# Editing a nanobody against a PLA2c domain-containing protein

The target was a PLA2c domain-containing protein from *Hucho hucho*.

Target sequence, possibly a single domain: MASKEKIQLVDAGLKINSPYPPVLRTSRDVDLIISLDFSEGDPFETVISAKEYARQQKVPFPPVKESVREEKDHPRDCYVFEGRRPEEPTIMHMPLFNLQNCQGEEEIKKEREKYTTFQQHYGAPEIEHLLKKAKDNLKNNKCRILEQILLAVRRRKNRKFVAQ

Starting nanobody, numbered sequentially like the target: QVKLQESGGGLVQPGESLTLSCAVSVRISSFYEMGWYRQAPGKQREMVASIWSDGNLVYLDSVKGRFTVSRDNTKNTVKLQMNSLKPEDTAIYYCNAQGIILILQLSYWGQGTQVTVSS

Folding the sequences together gives this model.
């Protein structure tokens, strides 16, 4: 368990929950971005904002359809925005409260409001609940994460091969 | 506690200017993005202008050249200077900030300020 949860492929260019500007501006060194999103309201605002930033700064970014916002009130637990070109990173976007860990839209809304980071005081039980949701979401997607890490290793090797 | 409070909205005639201000209760250097969004009746909220932690600015194409976003880290404010206002700029304007808290990525919203441009 611990060794699998701590596996980090040095050659994969993996970034987890880093600010988008430095991650996107080092695009040759980043192949996979994992985003654990806890936004109040629209859980896709951060990734869509990053898309527009990347477009205007002319840095690589995977395709993200605006229509994903139609799921803002009932998101799935994992979205994979695959890079189509070798220079584009893949983004695994994981809304914290989702249809897999909540009972429909009303519970998702209630959980988001209850756990907005700076609008409520958090005690130990609330922090543990939040961490359990995040941990379960990662565990429920372990196979998808490992698959994307493997694909990121292949993407990096293909870039190195072509550059020679 | 993070609070975003917009001010400076109002009713103006076409061609006039307004300055929106967003007061932030924590250091704005904590966020990798701060910006302005707007929502007109019956439309989806859209990004208008944003300033990113690397100093880069992002503008909606239709406001480029007319609007300027800026921040003042000493006063903990983000401003939107809106020049040559048009009726199509009529909307509720929201301040937004994006950051990383407890390894989670999230965004924060103000309550909004109304801008109305009429002839």
């Amino acid at each position: 368990m611990a060794s699998k949860e701590k596996i980090q492929l040095v050659d994969a260019g993996l970034k987890i929950n880093s600010p988008y500007p430095p991650v996107l501006r080092t695009s040759r060194d980043v192949d996979l971005i994992i985003s654990l999103d806890f936004s109040e309201g629209d859980p896709f605002e951060t990734v869509i904002s990053a898309k527009e930033y990347a477009r205007q700064q002319k840095v690589p970014f995977p395709p993200v359809k605006e229509s994903v916002r139609e799921e803002k009130d009932h998101p799935r637990d994992c979205y994979v925005f695959e890079g189509r070109r070798p220079e584009e990173p893949t983004i695994m976007h994981m809304p914290l409260f989702n249809l897999q860990n909540c009972q429909g839209e009303e519970e998702i809304k209630k959980e988001r409001e209850k756990y907005t980071t700076f609008q409520q005081h958090y005690g130990a039980p609330e922090i543990e609940h939040l961490l359990k949701k995040a941990k379960d979401n990662l565990k429920n997607n372990k196979c998808r994460i490992l698959e994307q890490i493997l694909l990121a290793v292949r993407r990096r090797k293909n870039r190195k091969f072509v550059a020679q | 506690q993070v609070k975003l409070q917009e001010s400076g909205g109002g009713l103006v005639q076409p061609g006039e200017s307004l300055t929106l201000s967003c007061a932030v209760s924590v250091r704005i250097s904590s966020f990798y993005e701060m910006g302005w969004y707007r929502q007109a009746p019956g439309k989806q909220r859209e990004m208008v202008a944003s300033i990113w932690s690397d100093g880069n600015l992002v503008y909606l194409d239709s406001v480029k050249g007319r609007f300027t976003v800026s921040r003042d880290n000493t006063k903990n404010t983000v401003k939107l200077q809106m020049n040559s206002l048009k009726p199509e700029d009529t909307a509720i304007y929201y301040c937004n900030a994006q950051g990383i808290i407890l390894i989670l990525q999230l965004s924060y919203w103000g309550q909004g300020t109304q801008v109305t441009v009429s002839s």

Nothing here was measured: every structure and every effect on binding is a computed prediction.

## 1. L104M

In the L104M mutant, predicted recognition of the target was about equal to that of the starting design, which served as the template. Binder L104, in CDR3, rested against target F38. The longer, more flexible methionine also reached target L36 and L96. Next door, binder Q105 gained a hydrogen bond to the backbone of target S18 but lost touch with T46. These shifts brought no clear advantage, and the edit was not kept.

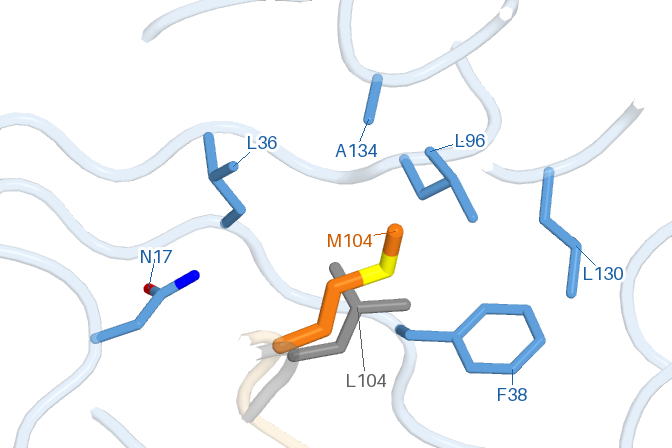
L104M, with the old side chain in gray, the new one in orange, and target residues including L36, F38 and L96 in blue. The close-ups each come from a single predicted structure, whose polar contacts are dashed; the description keeps to bonds found in a majority of the models.

## 2. Q98T

The thing to know about Q98T is that it left the modelled interaction essentially alone. Binder Q98, in CDR3, leaned on target T46 and hydrogen-bonded to S49 on the same helix. The shorter threonine kept only the T46 contact. Binder Q105 meanwhile traded its contact with target Y20 for hydrogen bonds to D37 and T46, which may have compensated. The template stayed as it was.

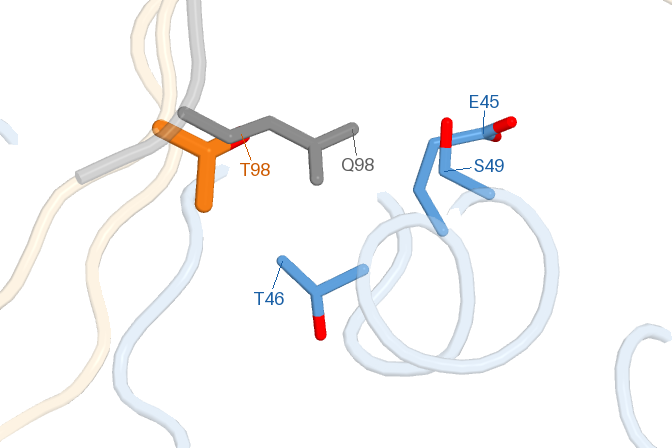
Q98T beside target E45, T46 and S49.

## 3. D54I/S107H

Checked in silico, D54I/S107H looked like a severe downgrade. Binder D54, in CDR2, had nestled against target P21 and Y53, with a hydrogen bond to Y53 and a salt bridge to R25. Isoleucine can form neither bond through its side chain, and it merely touched R25. In CDR3, binder S107 had made a backbone hydrogen bond to target S39, whereas histidine lay against E45 and T46.

New contacts elsewhere, including a salt bridge from binder R45 to target E45, did not rescue the mutant. The lost polar bonds were a plausible cause, but the blame could not be divided between the edits. Both were dropped.

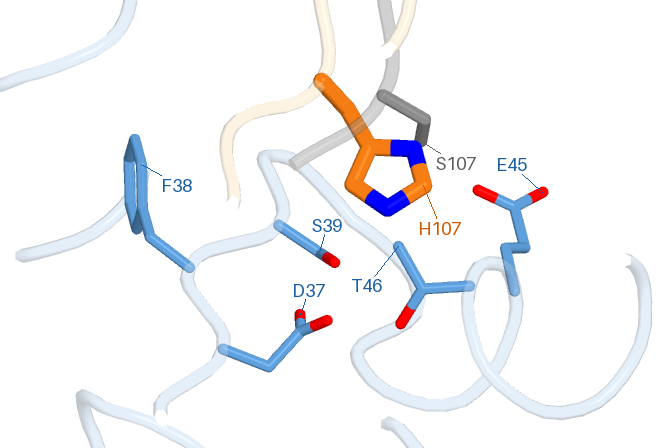
S107H with target S39, E45 and T46.

## 4. I101T

With I101T in place, predicted binding was about the same as for the template. Neither isoleucine nor threonine made a lasting contact with the target from this CDR3 position, which probably explained why a smaller, more polar side chain was tolerated. The template kept I101.

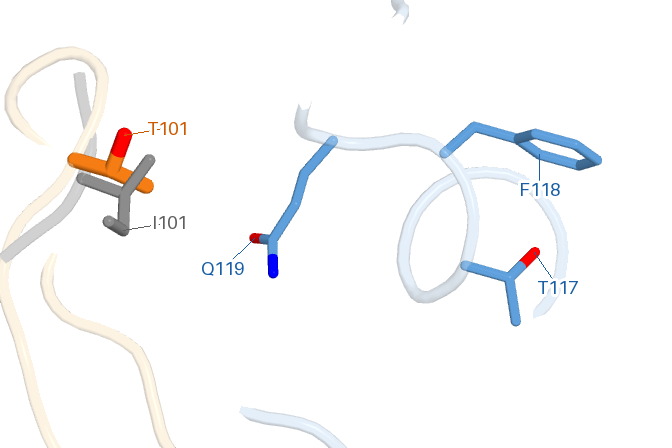
I101T with target T117, F118 and Q119.

## 5. L57R

L57R probably made no difference to binding, going by the prediction. This CDR2 leucine only grazed target Q56 and Q57, and arginine did no more. The added charge found no partner on the target, and the edit was left behind.

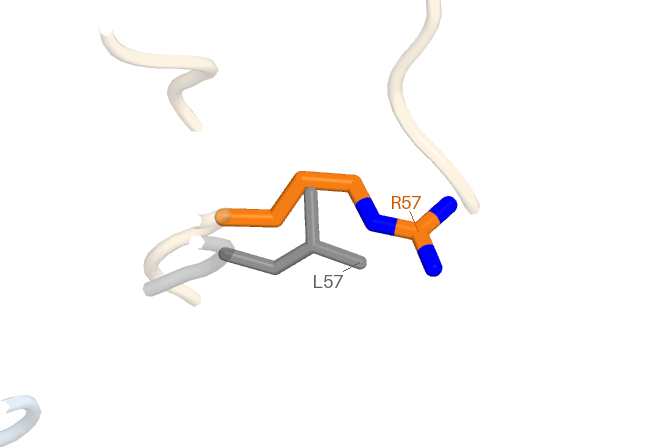
L57R, with no target residue near enough to be drawn.

## 6. I100V

In the I100V mutant, computed recognition of the target roughly matched the template's. Binder I100, in CDR3, covered the target loop residues N17, S18 and P19. Valine, also β-branched but one carbon smaller, covered the same stretch. Binder Q105 picked up a contact with target D37 while losing its Y20 contact and its hydrogen bond to S35, at no evident net cost. Isoleucine stayed.

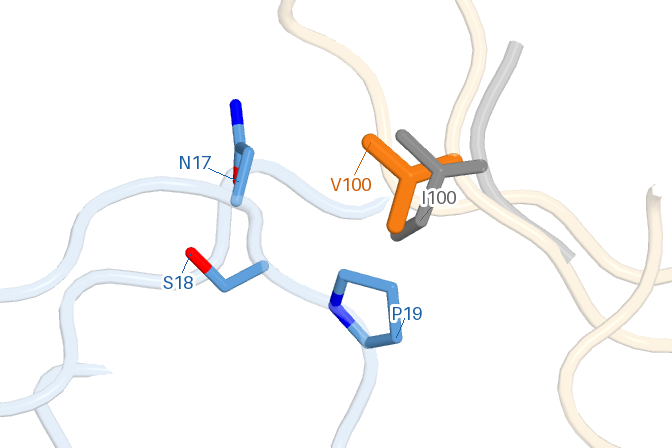
I100V against target N17, S18 and P19.

## 7. V58Q

The main point about V58Q is that it weakened the predicted interaction. Binder V58, in CDR2, sat against Y53 and Q56 on a target helix, and glutamine touched the same residues. Elsewhere, the salt bridge from binder D61 to target R55 disappeared, as did the hydrogen bond from binder Q105 to target S35, although mutant 6 had lost the latter harmlessly.

The local contacts did not explain the decline. Possibly a flexible, polar amide suited the neighboring tyrosine ring less well than a compact hydrocarbon. The edit was rejected.

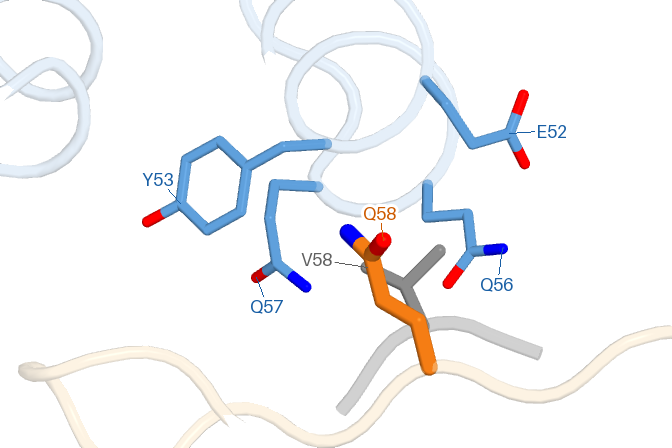
V58Q beside target E52, Y53, Q56 and Q57.

## 8. Q98D/L104K

On computation, Q98D/L104K looked like a major step down. The mutant could not be placed reliably on the target, so there were no new contacts to read. In the template's CDR3, Q98 had engaged target T46 and S49, and L104 had touched F38.

Aspartate would bring a negative charge near target E45, while lysine would bring a positive one to a hydrophobic patch. Both positions had accepted uncharged replacements, so charge was a reasonable suspect, though either edit or both could have done the damage. Neither was kept.

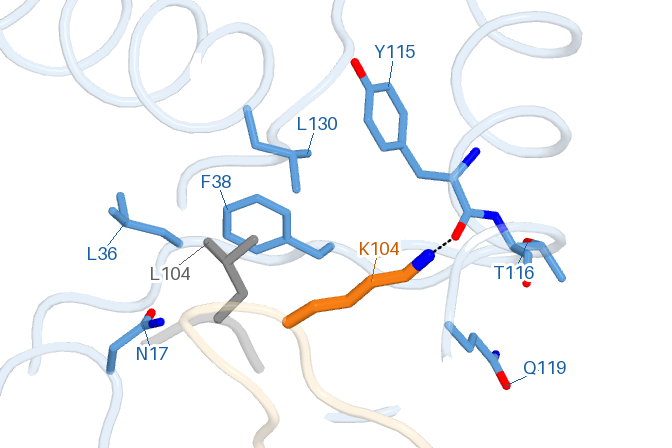
L104K with target residues including L36, F38 and L130.

## 9. V58I

With V58I in place, modelled binding stayed close to the template's. Isoleucine preserved valine's contacts with target Y53 and Q56 and extended to Q57, while binder M47, in the framework, gained a contact with target S49. Taken with V58Q, this suggested that the position preferred an aliphatic side chain but had little use for extra bulk. Valine remained.

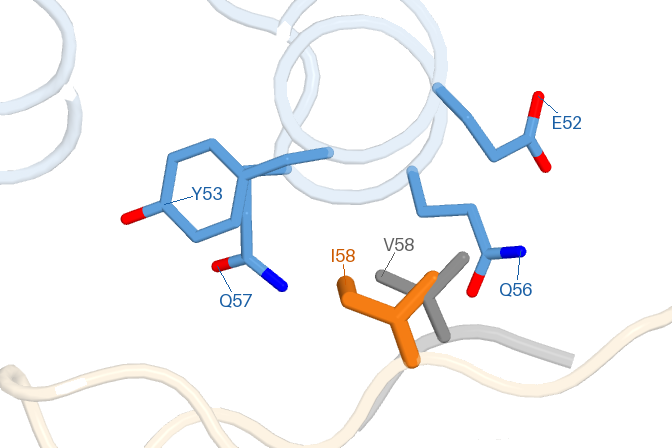
V58I beside target E52, Y53, Q56 and Q57.

## 10. Y32K

Y32K probably impaired binding, and by a wide predicted margin. Binder Y32, in CDR1, had lain across target P19, Y20 and P21. Proline rings stack well against aromatic faces, and a thin, charged lysine offers no comparable surface. That explanation remained an inference, because the mutant yielded no trustworthy bound arrangement. The template kept its tyrosine.

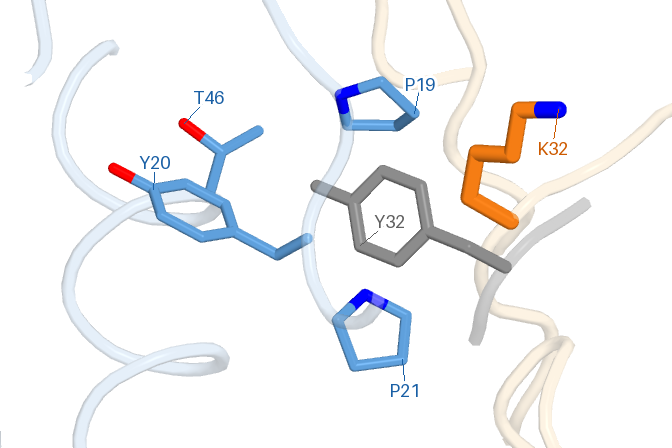
Y32K with target P19, Y20, P21 and T46.

## 11. W52L

In the W52L mutant, predicted recognition was far poorer than in the template. Binder W52, in CDR2, had spanned target P21 and the helix face carrying S49 and Y53. No dependable complex emerged with leucine. Although hydrophobic, it presumably lacked the breadth and flatness that let the indole bridge those surfaces. Tryptophan was retained.

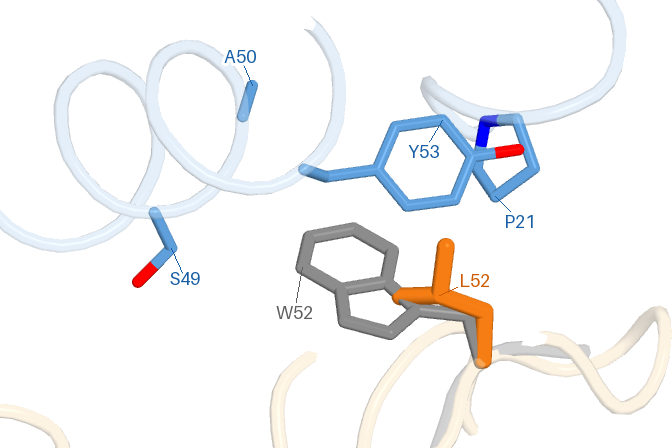
W52L, superimposed on the template's pose, with target P21, S49, A50 and Y53.

## 12. Q105H/Y108R

The thing to know about Q105H/Y108R is that it strengthened the predicted interaction. Both edits fell in CDR3. Binder Q105 had paired its backbone with those of target L36 and F38, along a short strand, while also hydrogen-bonding to S35 and touching Y20 and T46. Histidine kept all of this except the T46 contact. It also settled against target S35 and D37 and hydrogen-bonded to the backbone of S18.

Binder Y108 had made no consistent contact. Arginine, long and positively charged, reached target E40 and T116, forming a salt bridge with the glutamate and a hydrogen bond to the threonine's backbone. Elsewhere, binder L102 met target Y122, and binder Y37 stopped packing against target E45. Either edit could have supplied the gain, since neither was tried alone. The double mutant became the template.

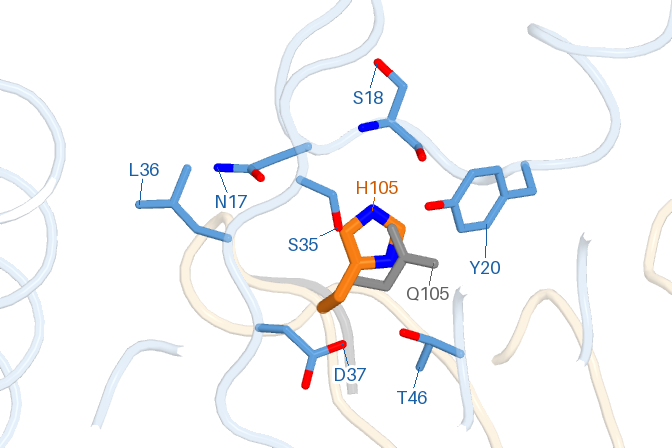
Q105H among target S18, Y20, S35, L36 and D37.

## 13. F31L

Checked in silico against the new template, F31L looked like a wash. Although it adjoined binder Y32 in CDR1, position 31 had no stable contact with the target as either phenylalanine or leucine, so losing the ring apparently cost nothing. The edit was not carried forward.

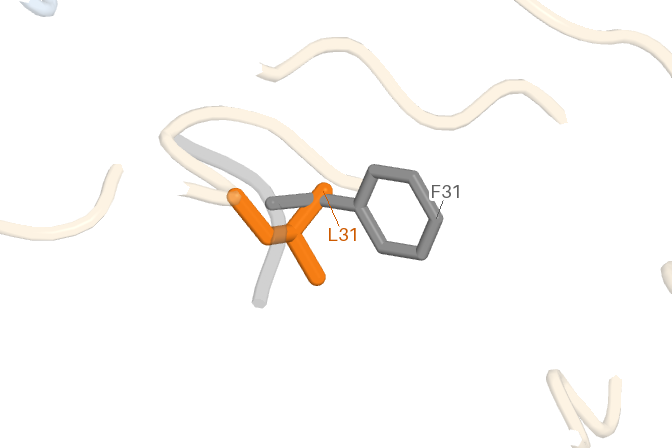
F31L, with no target residue close enough to appear.

## 14. L104M

With L104M in place, this time on the Q105H/Y108R background, predicted binding was stronger than for the template. Binder L104 now touched both target L36 and F38, and methionine again extended to L96. Binder L106 also gained a contact with target S39.

Methionine had reached the same hydrophobic residues in mutant 1 without benefit, so those contacts alone did not account for the gain. Perhaps the edited CDR3 held it in a way that made the extra reach count. L104M joined the template.

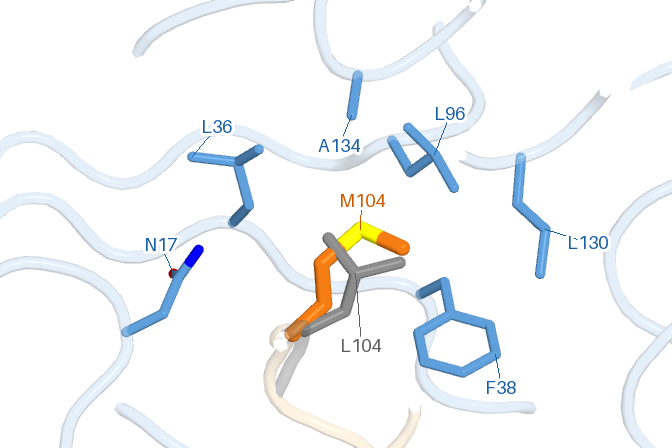
L104M with target residues including L36, F38 and L96.

## 15. L106A

L106A probably improved binding, according to the prediction. Binder L106, in CDR3, had touched target F38 and S39, and alanine retained only F38. Binder M47 also lost its contact with target E52, so the contacts gave no explanation for the improvement. A smaller side chain may have eased crowding where CDR3 ran alongside the target loop, but that was conjecture. The edit was carried forward.

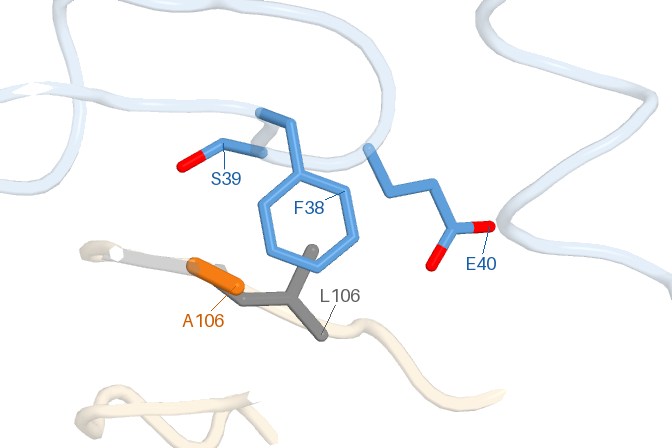
L106A beside target F38, S39 and E40.

## 16. Y32K

In the Y32K mutant of the updated template, computed recognition was again far poorer. This time the contacts could be read: where the CDR1 tyrosine had covered target P19, Y20 and P21, lysine held only P19. CDR3 suffered too, as binder I100 lost target S18, binder I103 lost target L131, and binder H105 lost its hydrogen bond to the target S18 backbone.

A salt bridge from binder D61 to target R55 and a contact between binder V58 and target E52 did not make up the difference. The ring seemed to matter on both backgrounds, and it may also have helped seat CDR3. The edit was discarded.

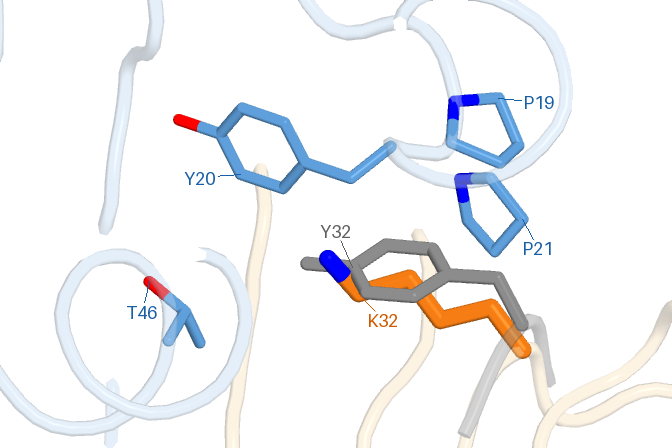
Y32K beside target P19, Y20, P21 and T46.

## The resulting design and what the target wants

The best design was Q105H/Y108R with L104M and L106A added. It was predicted to bind far better than the starting nanobody, and its interface was modelled with confidence.

Final sequence: QVKLQESGGGLVQPGESLTLSCAVSVRISSFYEMGWYRQAPGKQREMVASIWSDGNLVYLDSVKGRFTVSRDNTKNTVKLQMNSLKPEDTAIYYCNAQGIILIMHASRWGQGTQVTVSS

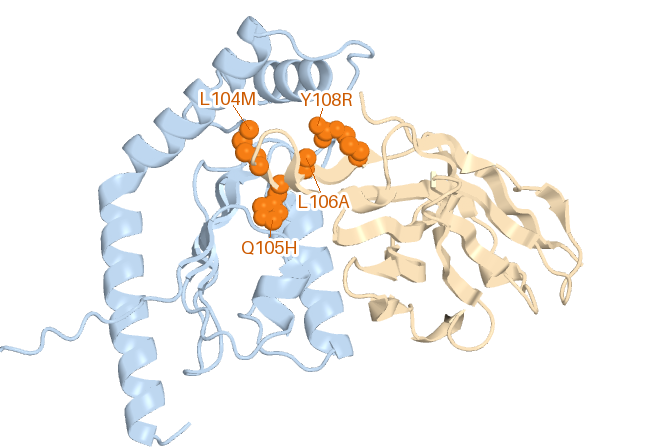
The whole final complex, with the target in pale blue, the binder in pale orange, and the side chains that differ from the start as orange spheres.

The predictions favored broad aromatic side chains over the target's proline-rich patch and adjacent helix: binder Y32 across target P19 to P21, and binder W52 between target P21, S49 and Y53. Nearby, binder position 58 did best with valine or isoleucine. Binder D54, hydrogen-bonded to target Y53, and binder S107, bonded through its backbone to target S39 and E40, looked worth keeping, though they were only changed together.

In CDR3, the predictions favored a loop whose backbone paired with target L36 and F38. The best combination had a flexible, hydrophobic methionine at 104 reaching target L96, histidine at 105 against the strand, a small alanine at 106, and arginine at 108 beside target T116. Histidine and arginine were supported only as a pair, and methionine helped only once they were present. The arginine's salt bridge to target E40 was absent from the final model, so it should not be read as a requirement.

The changes to avoid, on these predictions, were lysine at binder position 32, leucine at 52, glutamine at 58, and the pairs D54I/S107H and Q98D/L104K. The edits tried at binder positions 31, 57 and 101, like the modest trims Q98T and I100V, were tolerated but offered no predicted gain.